# Fitting a minibinder to methylmalonyl-CoA epimerase

This site on methylmalonyl-CoA epimerase from a Gemmatimonadota bacterium poses a mixed chemical problem. Its strands and helices present nonpolar side chains, interspersed with histidines, arginines and exposed backbone. A binder must cover the greasy surface while leaving polar groups either a partner or access to water.

Target sequence: MDHAAIAVRSFGQMVPLLEQLSGSKATRPERVERQGVEVCFVGNVELIRPLSEDNGVARFIDRRGPGLHHIAYRVPDVAHAMETLAALGYRFTSEEPMAGAGGHRIAFMHPRSTGGVLVELVEQA

Starting 86-residue minibinder: SESEDEIRRQLAEDFREIHEIFKQLLERAEKYAKSGGGSGESSDLIKLLAKLLKELNDDLNKFFKNAGKDDNFDEDEEDDAFKFFR

Computed backbone of the complex, before any changes:
Amino acid sequence: MDHAAIAVRSFGQMVPLLEQLSGSKATRPERVERQGVEVCFVGNVELIRPLSEDNGVARFIDRRGPGLHHIAYRVPDVAHAMETLAALGYRFTSEEPMAGAGGHRIAFMHPRSTGGVLVELVEQA
Amino acid sequence: SESEDEIRRQLAEDFREIHEIFKQLLERAEKYAKSGGGSGESSDLIKLLAKLLKELNDDLNKFFKNAGKDDNFDEDEEDDAFKFFR
Repeated sequence: MDHAAIAVRSFGQMVPLLEQLSGSKATRPERVERQGVEVCFVGNVELIRPLSEDNGVARFIDRRGPGLHHIAYRVPDVAHAMETLAALGYRFTSEEPMAGAGGHRIAFMHPRSTGGVLVELVEQA
Repeated sequence: SESEDEIRRQLAEDFREIHEIFKQLLERAEKYAKSGGGSGESSDLIKLLAKLLKELNDDLNKFFKNAGKDDNFDEDEEDDAFKFFR
């Protein structure tokens, strides 16, 4: 397991509370401009907030409120994992791995094939 | 097929692992609130963590129950949720 991503409108006081309760230090918030979000990790929890209202994360929050956006699963080879899971009938949002944070290869499973769960595969070399 | 079973098992363990992390955070948040840390922010965090635990349980069940199920209809409605990221 790599992390769970929680969609919120604002980091606010949630970050220092999570630090206090978890014993983990928060990372410096990082803008991921390509995705229109700012992210902050506290241990295995990733907080994501939208940088604009014209954004999929903003719409997620509008529809569902703050909550679980996705779960990231660490795999040694994303392309191989995609092939294996496709053989089980799961689908992905892209045909090939893409670049994620830190330059790691990633892929997202399509939520229609998972019952609405957005699952990210993150390659760890 | 054994490789496929192993990947499914690992995903299930990942769901359970993060559920345990949130459960411990919720317990600590509740304890903090009882000890006089009962600000509005503590209450909001408790509500969010409780919601996340329920969502994780529901998602685990959906993930394995709905494996490979195709939705023949509308591919556009869910694309907004996927716009990304990392």

All structures and binding effects here are computed, and none has been tested by experiment. Each trial makes substitutions in the parent, the best design so far.

## 1. Asp70Tyr and Phe84Leu

Binder loop residue Asp70 forms a salt bridge with target Arg91, while Phe84, in the binder's tail, touches target Gln35. In a word, the prediction for this pair is worse, and the parent stays.

The variant cannot be placed reliably, so its contacts are unknown. Losing the salt bridge is a plausible cost.

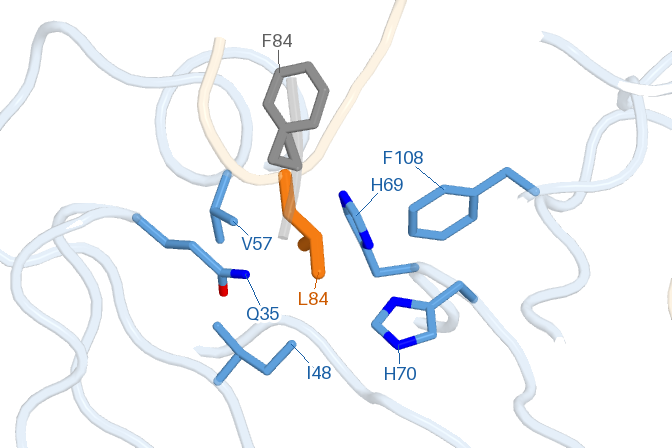
Phe84Leu near target Gln35, His69 and Phe108, with the old side chain gray, the new one orange and target residues blue. The close-ups each come from a single predicted structure, whose polar contacts are dashed; the text goes by what most predictions agree on, which may be fewer bonds.

## 2. Phe82Met and Phe84Leu

Phe82, on the binder's third helix, lies against target Thr93, His110, Pro111 and Leu118, and Phe84 meets target Gln35. Carrying both substitutions, the binder improves in predicted binding and becomes the parent.

Met82 keeps target Pro111, and Leu84 moves onto target Leu118. Binder Glu78 and Asp80 gain salt bridges to target Arg112 and Arg64, respectively, so removing the rings may let this end settle differently. Since Phe84Leu is tolerated here, Asp70Tyr is the likelier liability in trial 1.

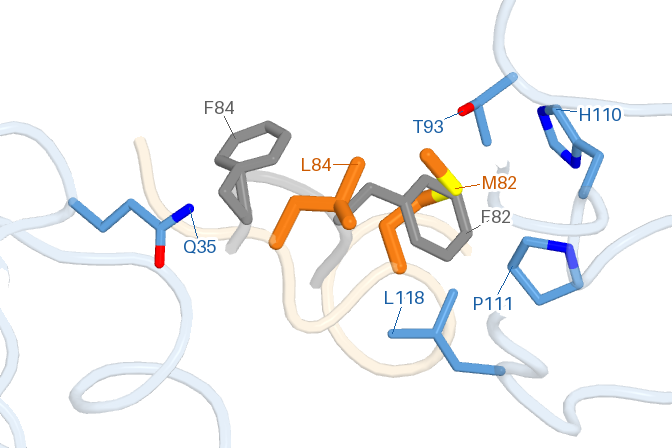
Phe82Met and Phe84Leu beside target Gln35, Pro111 and Leu118.

## 3. Ile18Leu and Leu52Thr

Ile18, on the binder's first helix, touches target Met1 and Ala4. Leu52, on the second, covers target Ile6, Gly67 and Leu68. With these substitutions introduced, predicted affinity rises, and both are kept.

Leu18 meets target His3 and Ala4, Thr52 retains target Ile6, and binder Phe22 gains contact with target Val45. A smaller side chain at 52 may let its neighbors sit closer, though either substitution could be responsible.

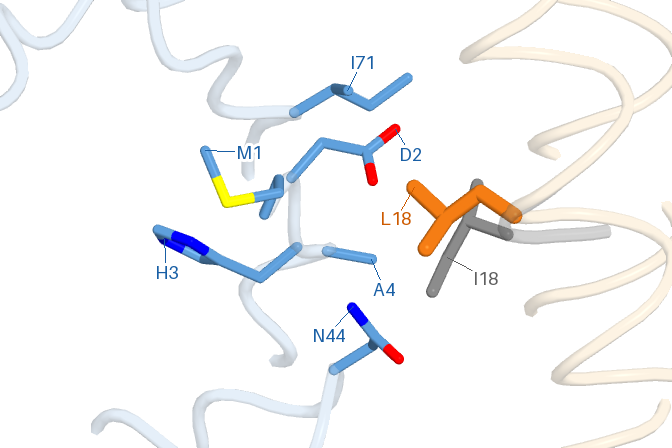
Ile18Leu among target Met1, His3 and Ala4.

## 4. Glu4His and Leu56Tyr

Glu4, early in the binder's first helix, touches target Ala87 and Leu88. Leu56, on the second, rests on target Leu68 and Ile71. With this pair, the binder is predicted to grip about the same, so the parent stays.

His4 adds target Thr84, while Tyr56 keeps the leucine's partners and hydrogen-bonds to target Tyr73. That bond may only repay the cost of stripping water from the hydroxyls.

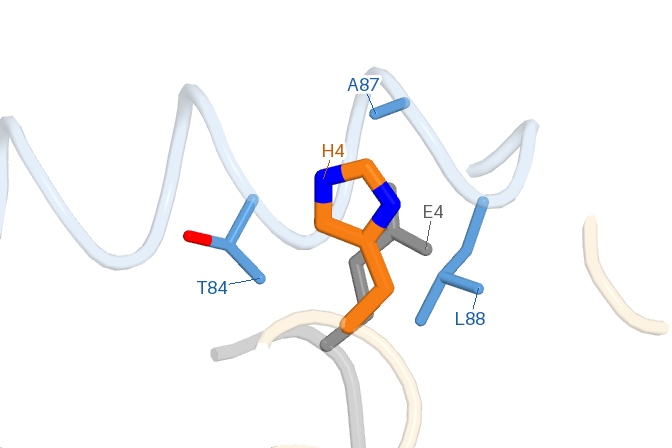
Glu4His beside target Thr84, Ala87 and Leu88.

## 5. Ala67Gly and Lys83Ser

Binder loop residue Ala67 touches target Tyr90, whereas Lys83 in the tail has no lasting partner. When these substitutions enter the parent, modeled binding improves, and both carry forward.

Ser83 touches target Gly56 and hydrogen-bonds to target His69. Gly67 only grazes target Leu88 and Tyr90, while binder Arg8 gains a hydrogen bond to that tyrosine. A small, neutral serine may suit this arginine-rich region better than lysine does, but its effect is not isolated.

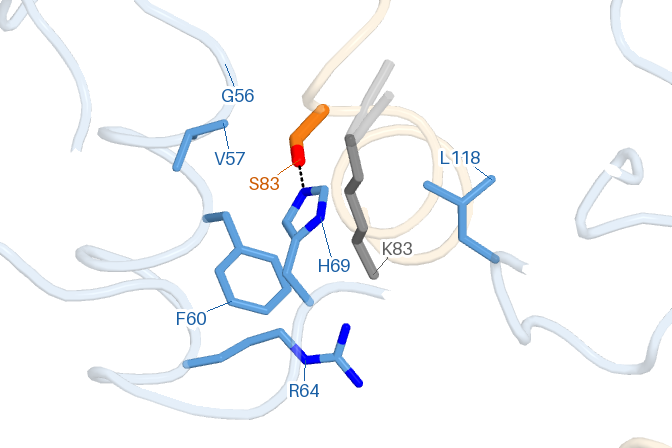
Lys83Ser near target Gly56, Phe60 and His69.

## 6. Gly67Ala and Ala81Gly

Binder Gly67 skims target Leu88 and Tyr90, and Ala81, on the binder's third helix, rests against target Pro111. The model suggests that this pair leaves affinity lower than before, and it is dropped.

Ala67 regains target Tyr90, but binder Arg8 loses its hydrogen bond there, and Gly81 finds no consistent partner. Glycine removes a contacting methyl group and may also loosen the helix.

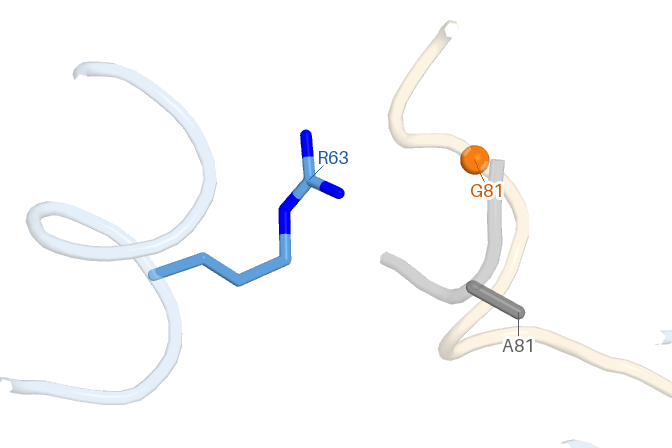
Ala81Gly near target Arg63, with the parent overlaid on the new pose.

## 7. Ala29Val and Leu48Glu

Ala29, on the binder's first helix, just brushes target Leu21. Leu48, on the second, nestles among target Ile6, Met14 and Pro66. Summed up briefly, predicted binding is far worse, and neither substitution is kept.

No dependable pose emerges. Burying a carboxylate among nonpolar groups is probably costly, and the branched valine could also crowd its surroundings.

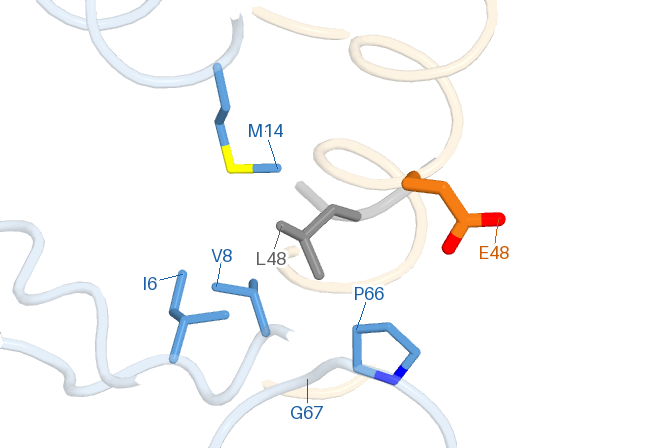
Leu48Glu overlaid on the parent's pose, near target Ile6, Met14 and Pro66.

## 8. Ile21Thr and Ala29Asn

Along the binder's first helix, Ile21 touches target Asn44 and Ala29 grazes target Leu21. Carrying this pair, the binder is greatly impaired in predicted binding, so the parent stays.

The complex is too uncertain to interpret. Both new residues are more polar and less favorable to a helix than the old ones, which may unsettle this binding face.

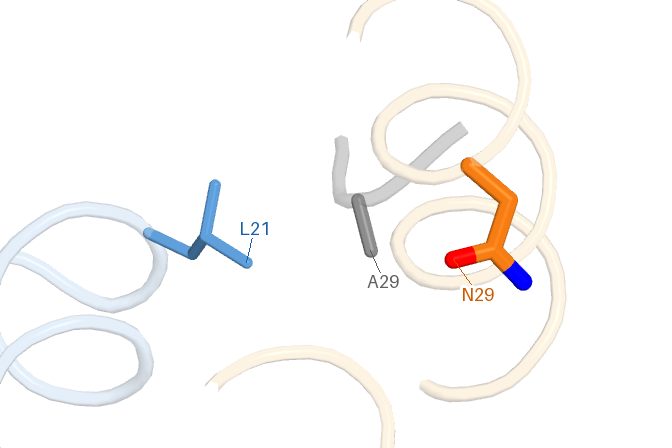
Ala29Asn overlaid on the parent's pose, beside target Leu21.

## 9. Arg8Leu and Leu84Phe

Arg8, on the binder's first helix, touches target Leu88 and hydrogen-bonds to target Tyr90. Binder Leu84 now contacts target Gln35, His69 and Phe108. With these substitutions introduced, computed affinity holds steady, and the parent is retained.

Leu8 touches both of the arginine's partners without the hydrogen bond. Phe84 adds target Val57, but binder Ser83 loses its bond to target His69. Gains and losses appear to cancel.

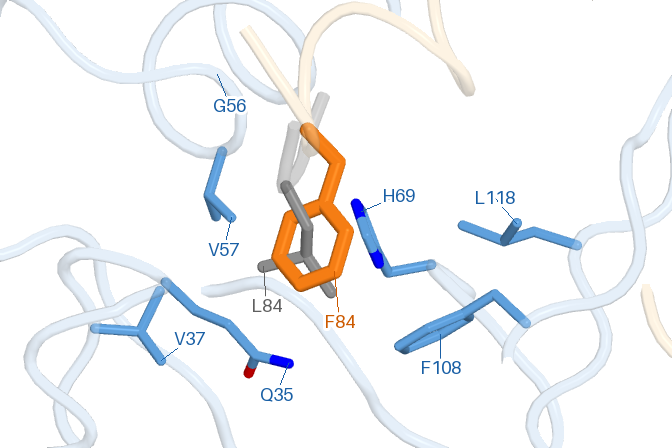
Leu84Phe among target Gln35, Val57, His69 and Phe108.

## 10. Leu48Phe and Glu55Lys

On the binder's second helix, Leu48 contacts target Ile6, Met14 and Pro66, and Glu55 hydrogen-bonds to the backbone of target Leu68. With this pair, the binder is expected to grip far worse and is set aside.

There is no trustworthy pose to inspect. The rigid ring may not fit the leucine's space, and lysine cannot accept a backbone hydrogen bond as glutamate can.

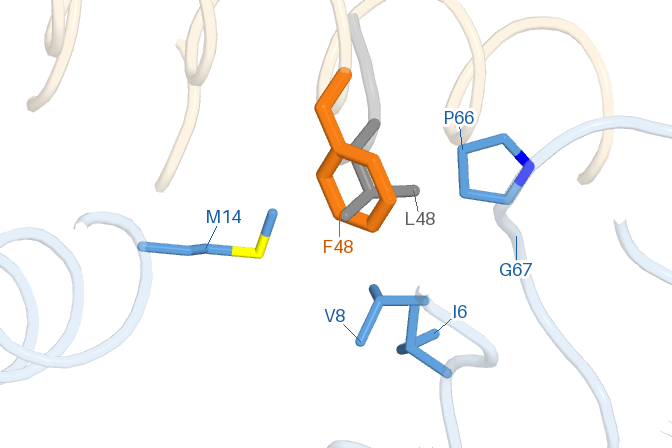
Leu48Phe beside target Ile6, Met14 and Pro66.

## 11. Leu11Met and Phe73Val

Leu11, on the binder's first helix, leans on target Tyr73. The binder's own Phe73, in a loop, spans target Pro111, Arg112, Gly115 and Gly116. When both substitutions are introduced, predicted binding improves, giving a new parent.

Met11 keeps the tyrosine contact, Val73 gives up only the proline, and binder Leu18 and Phe22 both reach target Asn44. The benefit may come from a subtle reseating of the first helix, since neither new residue adds a partner.

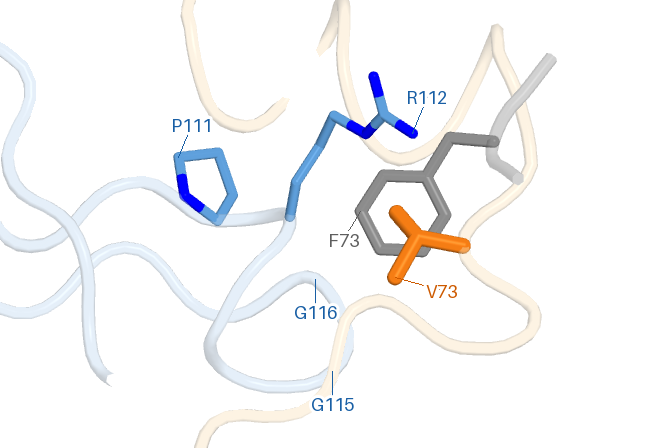
Phe73Val against target Pro111, Arg112, Gly115 and Gly116.

## 12. Glu55Gln and Ala81Met

Binder Glu55 bonds to the backbone of target Leu68, and binder Ala81 touches target Pro111. The model puts this pair's affinity below that of the parent, which stays.

Gln55 preserves the hydrogen bond. Met81 trades the proline for target Phe60 and Leu118, and its backbone bonds to target His69. Meanwhile, binder Leu18 and Phe22 lose target Asn44, suggesting that local gains come at the expense of fit elsewhere.

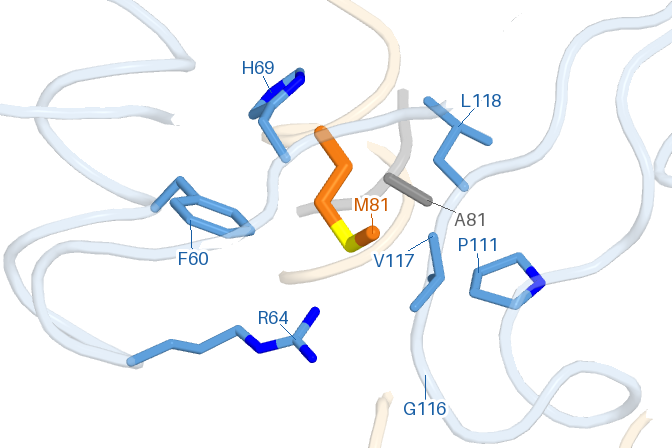
Ala81Met near target Phe60, His69 and Leu118, with the parent overlaid on the new pose.

## 13. Phe15Leu and Leu48Met

Phe15, on the binder's first helix, covers target Ile71 and Tyr73, while Leu48 meets target Ile6, Met14 and Pro66. The predicted effect, in one word, is neutral, and the parent stays.

Leu15 keeps the ring's partners, and Met48 retains target Ile6 and Met14. Being both nonpolar and flexible, methionine probably adapts to this spot more easily than glutamate or phenylalanine.

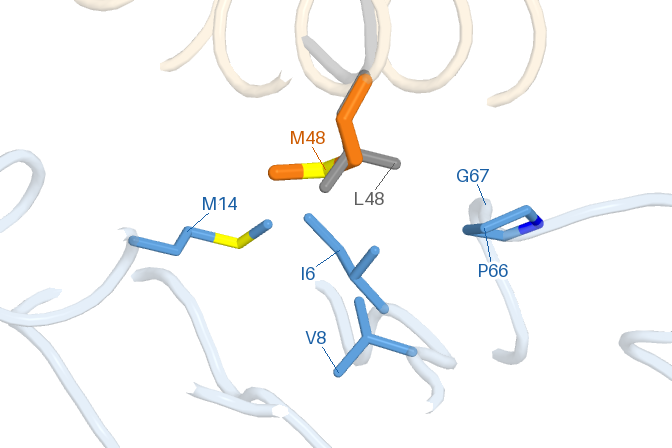
Leu48Met among target Ile6, Met14 and Pro66.

## 14. Asn66Arg and Ala81Met

Asn66, ending the binder's second helix, hydrogen-bonds to the backbone of target Ser113 and touches target Thr114 and Gly115. Binder Ala81 meets target Pro111. Carrying these substitutions, the binder has weaker predicted binding and is not kept.

Arg66 makes no persistent contact, although Met81 reaches target Phe60, Pro111, Val117 and Leu118. Losing the short amide's backbone bond may matter, but Ala81Met is also shared with trial 12.

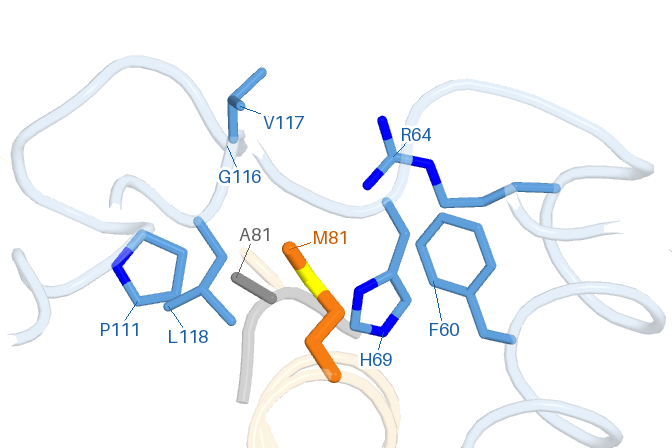
Ala81Met near target Phe60, Pro111, Val117 and Leu118, with the parent overlaid on the new pose.

## 15. Ser3Ala and Met11Tyr

On the binder's first helix, Ser3 lightly brushes target Thr84 and Met11 rests on target Tyr73. With this pair introduced, predicted affinity falls, so the parent remains.

Ala3 has no stable partner, and Tyr11 still touches target Tyr73. Binder Ile7 loses target Ala81 and Thr84, and binder Arg8 loses target Leu88. The larger ring may wedge this end of the helix away.

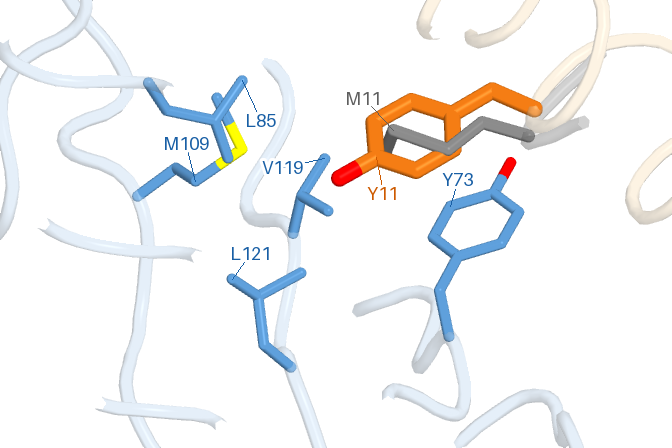
Met11Tyr near target Tyr73, Leu85 and Met109.

## 16. Ala29Lys and Arg86Glu

Binder Ala29 grazes target Leu21, and the binder's terminal Arg86 skims target Gly56 and Arg59. With these substitutions, the modeled grip is far worse, and both are discarded.

No reliable placement is found, and the faint original contacts do not explain so large a loss. Every variant replacing Ala29 has fared similarly, hinting that the binder's own fold needs a small residue there.

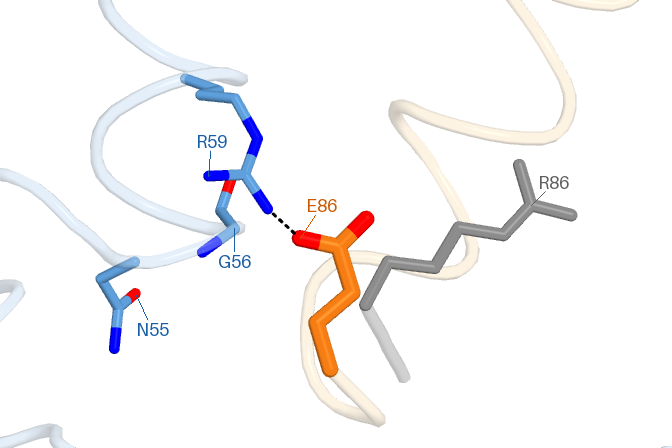
Arg86Glu near target Asn55, Gly56 and Arg59.

## 17. Glu41Tyr and Ala81Leu

Glu41, on the binder's second helix, touches target Gln13, and binder Ala81 sits against target Pro111. When this pair enters the parent, predicted binding weakens, so it is dropped.

Tyr41 keeps the glutamine contact. Leu81 shifts to target Phe60, His69 and Leu118, while binder Glu77 and Asp80 lose their packing with target Gly116 and Arg64. Extra bulk at 81 may displace the third helix.

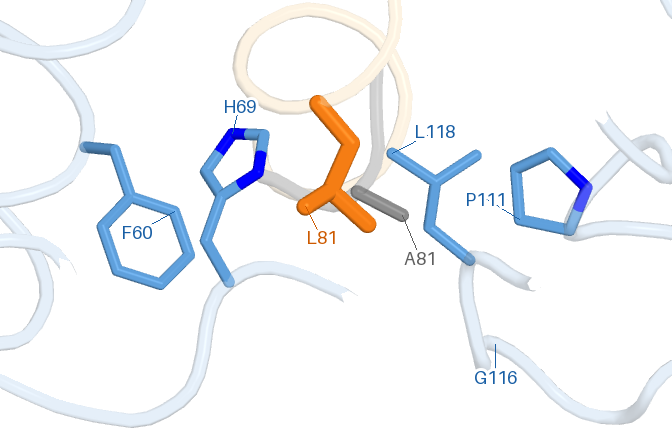
Ala81Leu among target Phe60, His69, Pro111 and Leu118.

## 18. Phe15Met and Leu45Asp

Binder Phe15 contacts target Ile71 and Tyr73, and Leu45, on the binder's second helix, lies against target Leu17 and Leu18. The model suggests that these substitutions lower affinity, and the parent stays.

Met15 touches target Ile71 and Val119, while Asp45 leaves the leucines for target Met14. A charge beside this nonpolar helix face is the likelier cost, particularly as trial 13 tolerates losing the ring at 15.

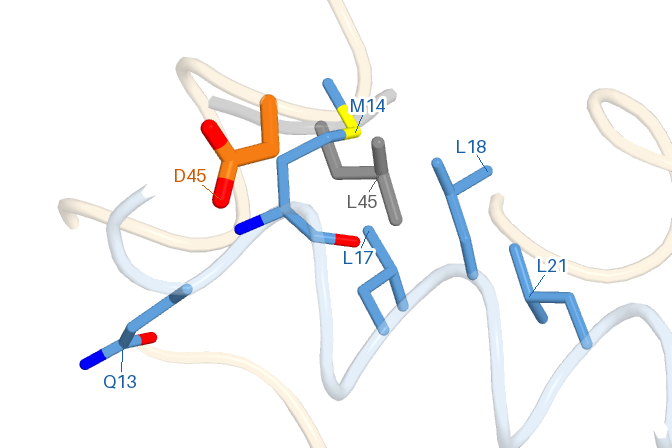
Leu45Asp near target Met14, Leu17 and Leu18.

## What this target wants from a binder

The best design comes from trial 11 and is predicted to bind far better than the start. It carries Leu11Met, Ile18Leu, Leu52Thr, Ala67Gly, Phe73Val, Phe82Met, Lys83Ser and Phe84Leu.

Final sequence: SESEDEIRRQMAEDFRELHEIFKQLLERAEKYAKSGGGSGESSDLIKLLAKTLKELNDDLNKFFKNGGKDDNVDEDEEDDAMSLFR

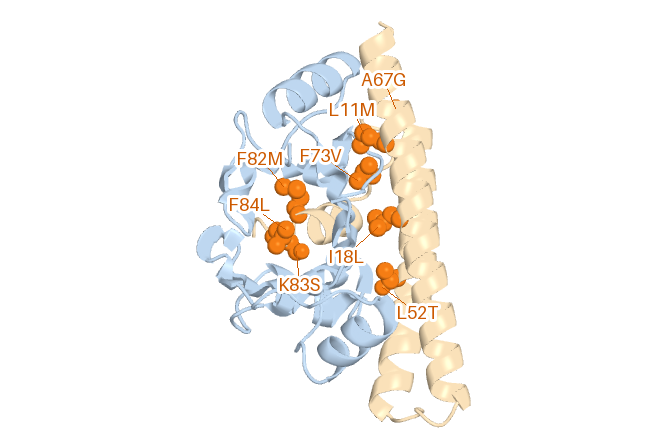
The final complex, with the target pale blue, the binder pale orange and side chains that differ from the start as orange spheres.

Because substitutions come in pairs, preferences at single positions remain inferences. The predictions favor a largely nonpolar face with side chains of moderate size. Binder Met11, Phe15, Leu18, Phe22, Thr52 and Leu56 cover the target's strands, while binder Leu25, Leu45 and Leu48 meet the target helix running from Met14 to Ser22. Binder Phe63 sits among target Tyr90, Met109 and Val119.

Around that face, the favored design uses Arg28, Lys51, Glu55 and Asn66 to hydrogen-bond to target backbone, and its acidic Asp76 and Asp80 pair with target arginines. Near the binder's C terminus, the predictions favor a flexible methionine at 82 and a small hydrogen-bonding serine at 83, and accept leucine or phenylalanine at 84.

They also favor keeping alanine at binder positions 29 and 81, and avoiding acidic residues at 45 and 48, aromatic rings at 11 and 48, and long basic side chains at 55 and 66.